Improving a minibinder against the TIGR02444 family protein of Balneatrix alpica

The target is a TIGR02444 family protein from Balneatrix alpica: MTKSQYSSGGADSLWECACALYRAPGVAAACLQAQDQYQQNINHLLCCCWLGLRGQGLDYSLIAAAPAALNWHQHFVLPVRALRRQAKAWPVDETLYQQWLALELALERQELDYLEQALALSMKPLMKPLMKPAPGKQTSGPDLVRANWLAYWQQQGLTNQLTTPLLELLQPLLQACQQPGQEGGTADQ

The starting binder is: DDERETIARQIRSLLEELADKFGFDDPEEFKDLEEILLNVLDSAMKSGKGPEFFKILLKLFFKR

Modelled complex:
């Protein structure tokens, strides 16, 4: 049971991938800043990381065709987060506040699950795990993550004036994508 | 109390509408969300901030 859960929910699951990346040094702070200063949906950016680590390019049309994946953030994640940030105006005790944080985390997980469901129907990776890579010119996980972010930002209409500082800001997350040691292995590499 | 029930009804109506429109299939989070919002409302009412909380709740969740 544990091994089956590990193989299905471990490095292959978007939720587990996101949790592992978030524990890496500097990632939580960088994501918070991208969220607050650049209005970024961090779950979508983490999804791009997950895809890149799996050798997959982002096909945003799959997300756009999945109403739950597309709309969960705006209708639940953002309102709950905004209301929690005003919690000092509502005198809540510690127990209630912790339940609120647990709810917020559950809503984040649900968004990742909807994203994974929308992308799990992508049959393209089984036919072409990586595009026709030239010998010795393999797109690495971090390079593909970066490409996925740029494709995502292009879909959002962002220009280089915003994507360049976003790439710099998100370097801790990109560095975390270079460390597959979350499994304890050191493949080198 | 009557205000609490009115807000609970509005939250349920919103959740049902969104679930129907977008295929949201996760009633556990919806029930937890409603419960937490009502408990926060109760706390805000005790401190005299119920109207402020209610206004913000409507704006954030009902786009008013």
């Amino acid at each position: 049971m544990t091994k089956s859960q590990y193989s299905s929910g471990g490095a292959d699951s978007l939720w587990e991938c996101a949790c592992a990346l978030y524990r890496a040094p500097g990632v939580a702070a960088a994501c918070l800043q991208a969220q607050d200063q650049y209005q970024q949906n961090i779950n979508h950016l983490l999804c791009c990381c997950w895809l890149g680590l799996r050798g997959q390019g982002l096909d945003y049309s799959l997300i756009a065709a999945a109403p739950a994946a597309l709309n969960w953030h705006q209708h639940f994640v953002l309102p709950v987060r905004a209301l929690r940030r005003q919690a000092k105006a509502w005198p809540v005790d510690e127990t209630l506040y912790q339940q609120w944080l647990a709810l917020e985390l559950a809503l984040e997980r649900q968004e990742l699950d909807y994203l994974e469901q929308a992308l799990a129907l992508s049959m393209k990776p089984l036919m072409k795990p990586l595009m026709k890579p030239a010998p010795g010119k393999q797109t690495s996980g971090p390079d593909l993550v970066r490409a996925n972010w740029l494709a995502y930002w292009q879909q959002q209409g962002l220009t280089n004036q915003l994507t360049t500082p976003l790439l710099e800001l998100l370097q801790p997350l990109l560095q975390a994508c270079q460390q597959p040691g979350q499994e304890g292995g050191t493949a080198d590499q | 109390d009557d205000e609490r029930e009115t807000i609970a009804r509005q939250i349920r109506s919103l959740l049902e509408e969104l679930a129907d429109k977008f295929g949201f299939d996760d009633p556990e989070e919806f029930k937890d969300l409603e419960e937490i919002l009502l408990n926060v409302l109760d706390s805000a009412m005790k401190s005299g901030k119920g109207p402020e909380f209610f206004k913000i709740l409507l704006k954030l969740f009902f786009k008013r």

All structures and binding outcomes here are computed predictions, not measurements.

Design 1. The starting binder, our first lead, receives Glu52Met and Lys63Tyr. Glu52, in helix 3, rests against target Trp90, while loop residue Lys63 grazes target Gln74. With this pair, predicted binding suffers greatly. The model cannot place the variant reliably, so no contacts explain the loss, and neither substitution is kept.

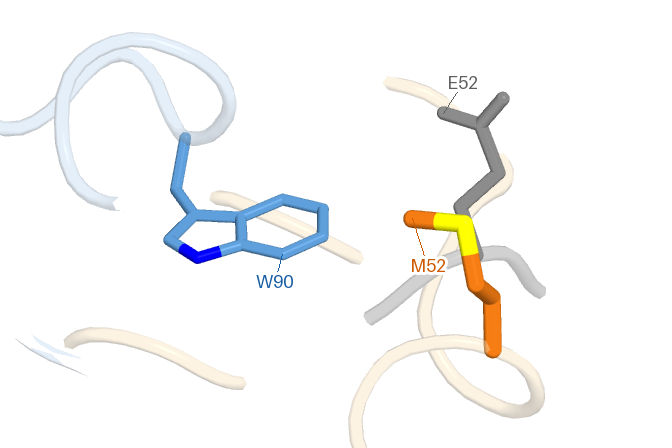
Glu52Met near target Trp90, with the variant laid onto the earlier pose, the old side chain gray, the new one orange and target residues blue. In every panel, a dashed line is a polar contact in that particular model; only those that persist from model to model count as bonds in the text.

Design 2. Gly23Trp changes a loop residue that brushes target Ala68, and Val40Phe enlarges a helix 2 residue nestled among target Trp90, Val92, Leu96 and Trp100. For this variant, the computed strength of binding shrinks sharply, and the current lead stays. Trp23 finds no lasting partner, Phe40 trades target Trp90 for Ala87, and binder Leu18, Phe24 and Phe30 each lose a contact. Either bulky ring may disturb how the binder sits.

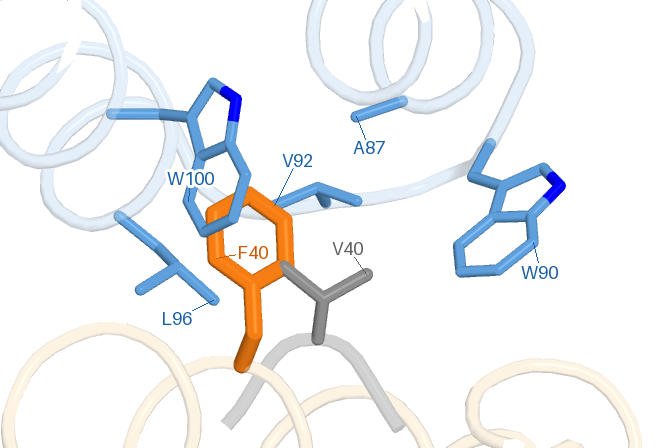
Val40Phe among target Ala87, Trp90, Val92, Leu96 and Trp100.

Design 3. Glu29Val and Asp32Trp replace two acids in helix 2, where Glu29 lies against target Leu107 and Asp32 just reaches target Leu103. According to the structural model, the pair increases binding to the target. Val29 keeps Leu107 and adds target Trp72, while Trp32 spreads over target Ala102, Leu103 and Ala106. This nonpolar surface probably suits hydrophobic side chains better than carboxylates, which are costly to remove from water. Both substitutions enter the current lead.

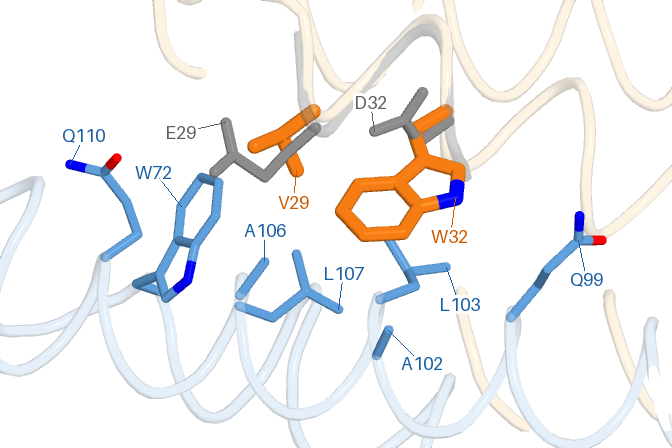
Glu29Val and Asp32Trp with target residues including Trp72, Ala102, Leu103, Ala106 and Leu107.

Design 4. Ala44Leu enlarges a helix 2 residue at the edge of target Trp90, and Ile56Asn alters a helix 3 residue touching target Gln86 and Trp90. With these substitutions, the binder likely ranks alongside the current lead, which is retained. Leu44 covers target Trp90, Pro91 and Val92, and Asn56 hydrogen-bonds to Gln86. However, binder positions 40 and 56 both lose Trp90, so gains and losses may cancel.

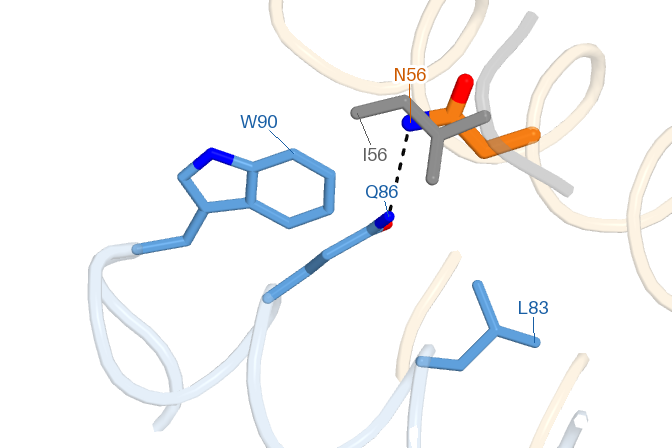
Ile56Asn beside target Leu83, Gln86 and Trp90.

Design 5. Phe22His changes a helix 1 residue lying against target Asn71 and His75, and Asn39Asp changes a helix 2 neighbor of target Leu96. Together they strengthen predicted binding to the target. His22 keeps only His75, Asp39 stays on Leu96, binder Phe24 gains target Leu107, and binder Phe30 leaves target Phe76. These small shifts do not clearly explain the gain. This design becomes the current lead.

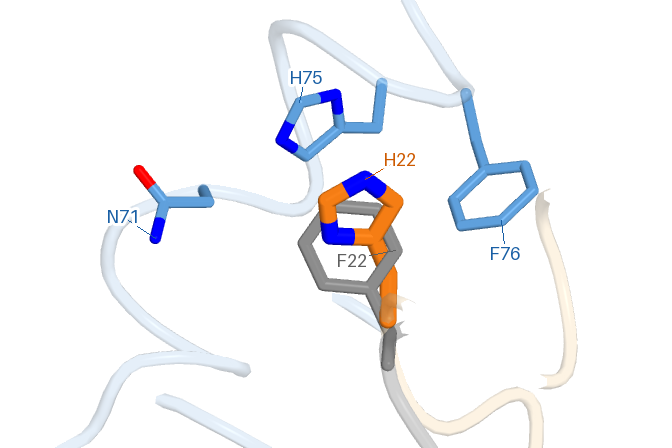
Phe22His beside target Asn71, His75 and Phe76.

Design 6. Ile36Tyr and Leu37Val are adjacent in helix 2. Ile36 sits against target Gln99, Trp100 and Leu103, while Leu37 skims target Leu83. Here, modelled binding suffers heavily, and the pair is discarded. The binder shifts, with Tyr36 on target Ala102, Leu103 and Ala106 and binder Trp32 losing the first two. Tyrosine appears too large for the isoleucine's place and may compete for the tryptophan's.

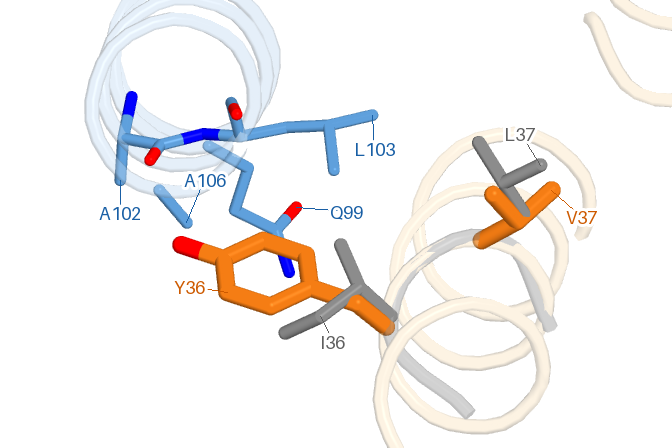
Ile36Tyr and Leu37Val with target Gln99, Ala102, Leu103 and Ala106, the old binder laid onto the new pose.

Design 7. Leu60Arg replaces a helix 3 residue covering target Pro79, Ala82 and Leu83, and Arg64Asn changes the terminal residue, which has no stable contact. The expected strength of binding shrinks greatly, so neither is kept. In a shifted pose, Arg60 loses Leu83 and Asn64 only grazes target Gln74 and His75. A charge on that nonpolar patch is the likelier cause, though it is not tested alone.

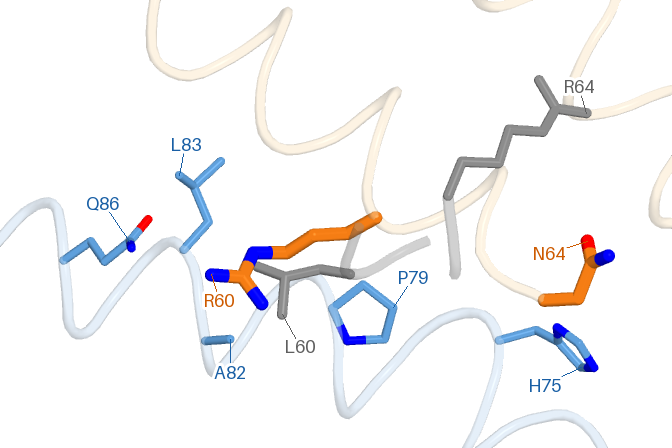
Leu60Arg and Arg64Asn with target His75, Pro79, Ala82, Leu83 and Gln86.

Design 8. Leu18His, at a helix 1 contact with target Phe76, accompanies Ile36Tyr, at the contact with target Gln99, Trp100 and Leu103. In the structural model, the pair decreases binding, and the current lead stands. His18 keeps Phe76 and hydrogen-bonds to the backbone of target His75. Yet the binder moves again, and Tyr36 again takes target Ala102 and Leu103 from binder Trp32, which casts suspicion on the tyrosine.

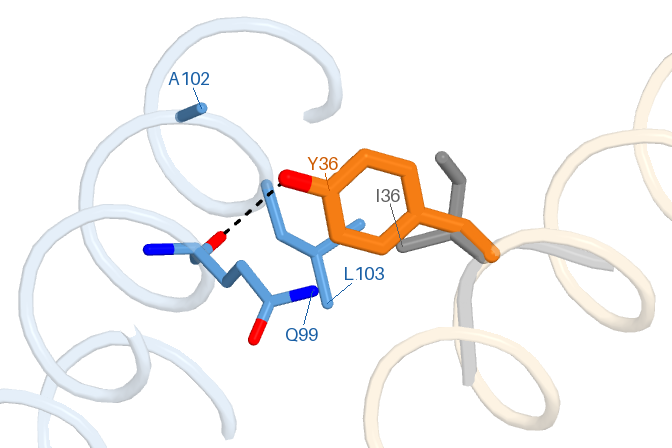
Ile36Tyr with target Gln99, Ala102 and Leu103, the old binder laid onto the new pose.

Design 9. Trp32Phe and Ile36His alter two helix 2 residues that together cover target Gln99, Trp100, Ala102, Leu103 and Ala106. The resulting binder likely ranks far below the current lead and is dropped. No dependable pose emerges, so it is only a guess that a smaller ring and a more polar neighbor cover this surface poorly.

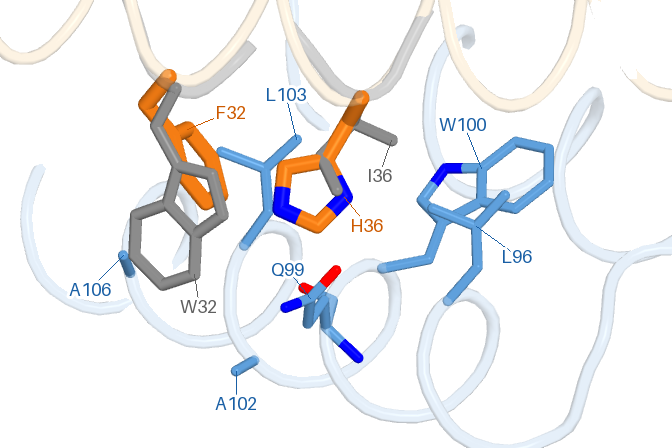
Trp32Phe and Ile36His laid onto the earlier pose, with target Leu96, Gln99, Trp100, Ala102, Leu103 and Ala106.

Design 10. Glu52Gln and Phe61Tyr fall in helix 3, where Glu52 touches target Trp90 and Phe61 touches target Pro79 and Val80. These substitutions greatly weaken predicted binding and are not adopted. The binder repositions, Gln52 loses its contact, and Tyr61 retains only Pro79. The added hydroxyl may be hard to bury, although losing the charge at 52 could also matter.

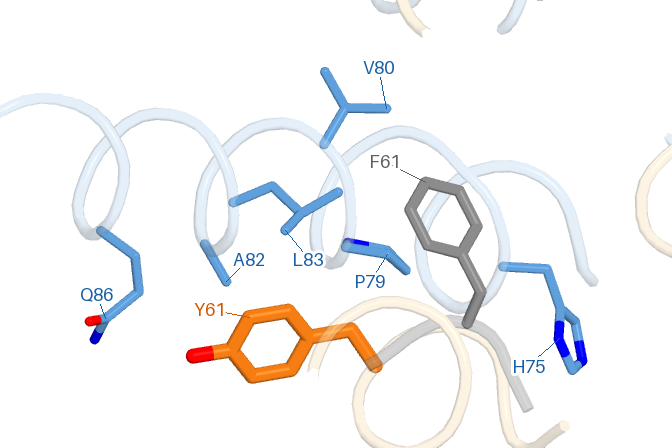
Phe61Tyr with target His75, Pro79, Val80, Ala82, Leu83 and Gln86.

Design 11. Phe24Val changes a loop residue set against target Trp72, Phe76 and Leu107, while Trp32Ser changes the contact with target Ala102, Leu103 and Ala106. Computed binding suffers, and the current lead remains. Val24 makes no sustained contact, and Ser32 scarcely reaches Leu103. Both side chains seem too short to cover what the aromatic rings did.

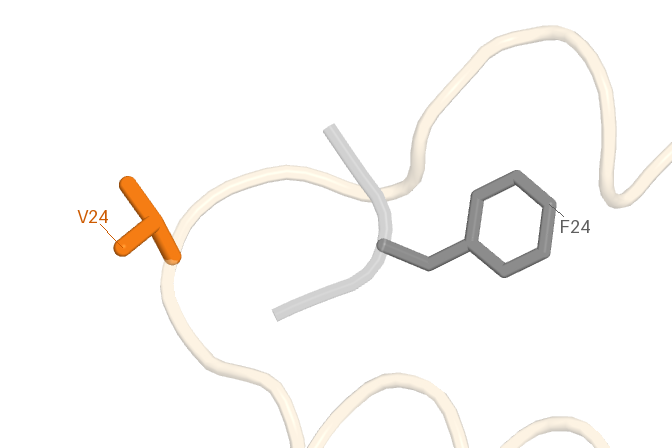
Phe24Val, with the old binder laid onto the new pose and no target residue close enough to draw.

Design 12. Leu33Met alters a helix 2 contact with target Phe76 and Leu103, and Leu60Phe a helix 3 contact with target Pro79, Ala82 and Leu83. For this variant, the predicted strength of binding persists at about the same level, so the current lead is unchanged. Both keep their partners, with Met33 adding target Leu107 and Phe60 adding target Gln86, but binder Phe24 loses Leu107 and binder Phe61 loses target Val80. These hydrophobic swaps apparently just redistribute the packing.

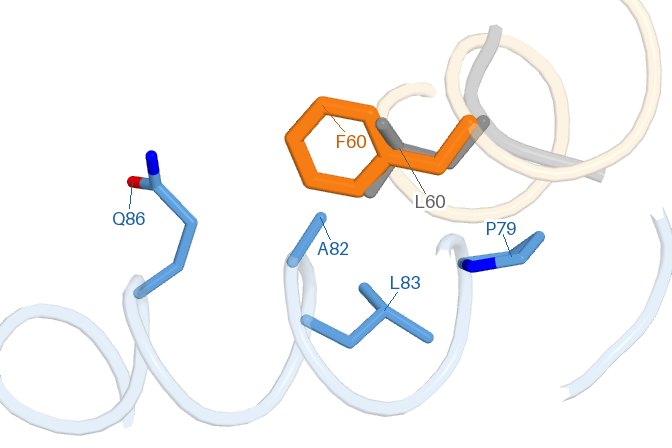
Leu60Phe beside target Pro79, Ala82, Leu83 and Gln86.

Design 13. Leu33Ile reshapes the residue on target Phe76 and Leu103, and Lys49Phe replaces a helix 3 residue that brushes target Ala89 and Trp90. According to the model, the pair sharply decreases binding, and it is set aside. No trustworthy pose is available to show why. Isoleucine branches near the backbone and may fit less easily than leucine or methionine, but Phe49 could equally be responsible.

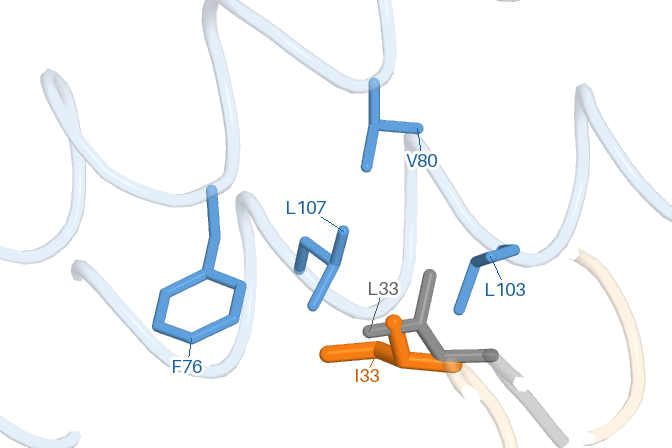
Leu33Ile with target Phe76, Val80, Leu103 and Leu107.

Design 14. Leu60Phe and Phe61Tyr change helix 3 neighbors that jointly cover target Pro79, Val80, Ala82 and Leu83. With both, the binder likely ranks far below the current lead, which stays. Phe60 has no lasting contact, and Tyr61 exchanges Val80 for Leu83. Since Phe60 is tolerated in design 12 and Tyr61 also appears in design 10, the tyrosine is the stronger suspect.

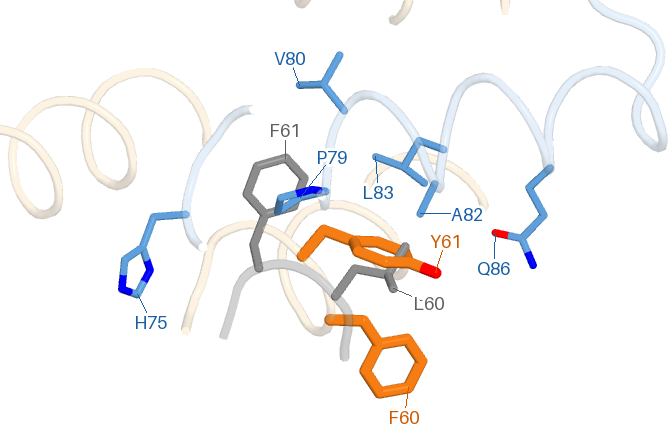
Leu60Phe and Phe61Tyr with target His75, Pro79, Val80, Ala82, Leu83 and Gln86.

Design 15. Trp32Asn replaces the ring on target Ala102, Leu103 and Ala106, while Leu60Phe revisits the contact with target Pro79, Ala82 and Leu83. The combination weakens modelled binding severely and is not kept. Asn32 loses its hold on the target, and Phe60 touches target Leu83 and Gln86. As in design 11, a small polar residue probably cannot stand in for tryptophan's broad face.

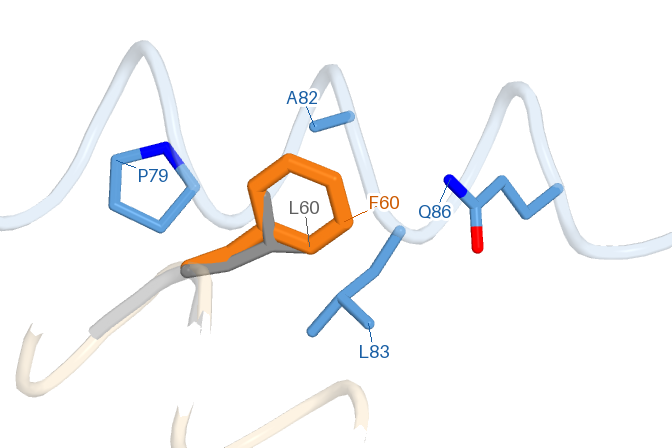
Leu60Phe with target Pro79, Ala82, Leu83 and Gln86.

Design 16. Phe24Ala shortens the loop residue on target Trp72, Phe76 and Leu107, and Leu60Asp replaces the leucine on target Pro79, Ala82 and Leu83. Expected binding suffers greatly, leaving the current lead in place. Ala24 has no stable partner, and Asp60 only skims Pro79. Losing two hydrophobic contacts, one of them to a charge, plausibly accounts for the drop.

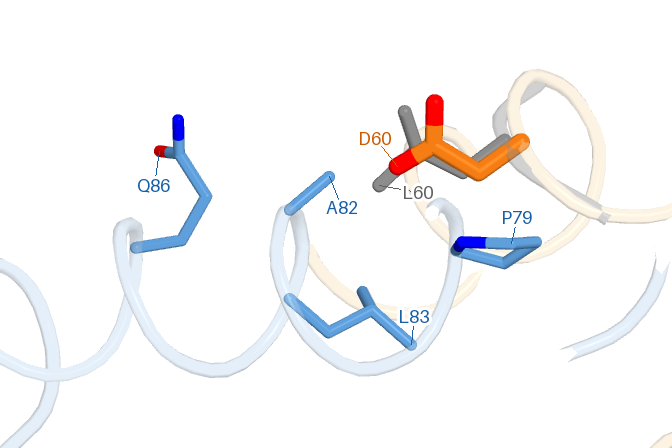
Leu60Asp beside target Pro79, Ala82, Leu83 and Gln86.

Design 17. Ser43Gly changes a helix 2 residue touching target Val92, and Phe61Asp replaces the ring on target Pro79 and Val80. The computed strength of binding shrinks steeply, and the variant is dropped. Its pose is too uncertain to interpret, though glycine tends to destabilize helices and aspartate would probably suit that nonpolar site poorly.

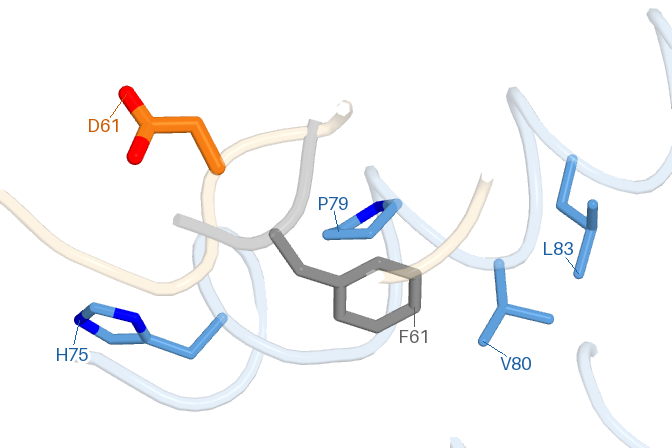
Phe61Asp with target His75, Pro79, Val80 and Leu83.

Design 18. Asp25Asn neutralizes a loop residue that hydrogen-bonds to target Tyr114, and Ile36Ala trims the residue on target Gln99, Trp100 and Leu103. According to the structural model, the pair greatly decreases binding, so neither is kept. Asn25 loses the hydrogen bond, Ala36 hardly reaches Leu103, and the binder shifts. Alanine may leave a gap, and an amide is a weaker acceptor than a carboxylate.

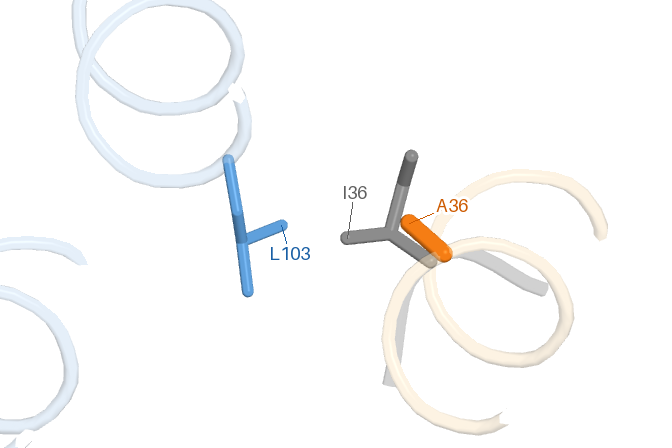
Ile36Ala near target Leu103, the old binder laid onto the new pose.

The best binder overall is design 5, which carries Phe22His, Glu29Val, Asp32Trp and Asn39Asp. It is predicted to bind far better than the start, with a confidently modelled interface.

Its sequence is: DDERETIARQIRSLLEELADKHGFDDPEVFKWLEEILLDVLDSAMKSGKGPEFFKILLKLFFKR

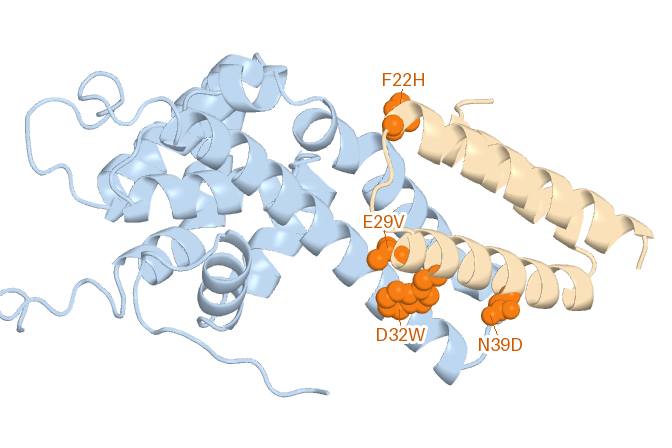
The whole final complex, with the target pale blue, the binder pale orange and side chains that differ from the start as orange spheres.

Against this target, the predictions favor a largely hydrophobic face with well-matched side chain sizes, although paired substitutions make each position's role an inference. In binder helix 2, they favor tryptophan at 32 over target Ala102, Leu103 and Ala106, leucine or methionine at 33, isoleucine at 36 against target Trp100, and a compact valine at 40 beside target Trp90. In the binder's loop, they favor Phe24 against target Trp72 and Phe76, with Asp25 hydrogen-bonded to target Tyr114. In helix 3, they favor leucine or phenylalanine at 60 and phenylalanine at 61 around target Pro79, while binder Glu52, Phe53 and Ile56 surround target Trp90. The polar binder residues His22 and Asp39 are favored as a pair, for unclear reasons.

The predictions disfavor designs with small residues at binder positions 24 or 32, rings or alanine at 36, charges at 60 or 61, or tyrosine at 61. They also give little reward to a new contact that displaces an existing one.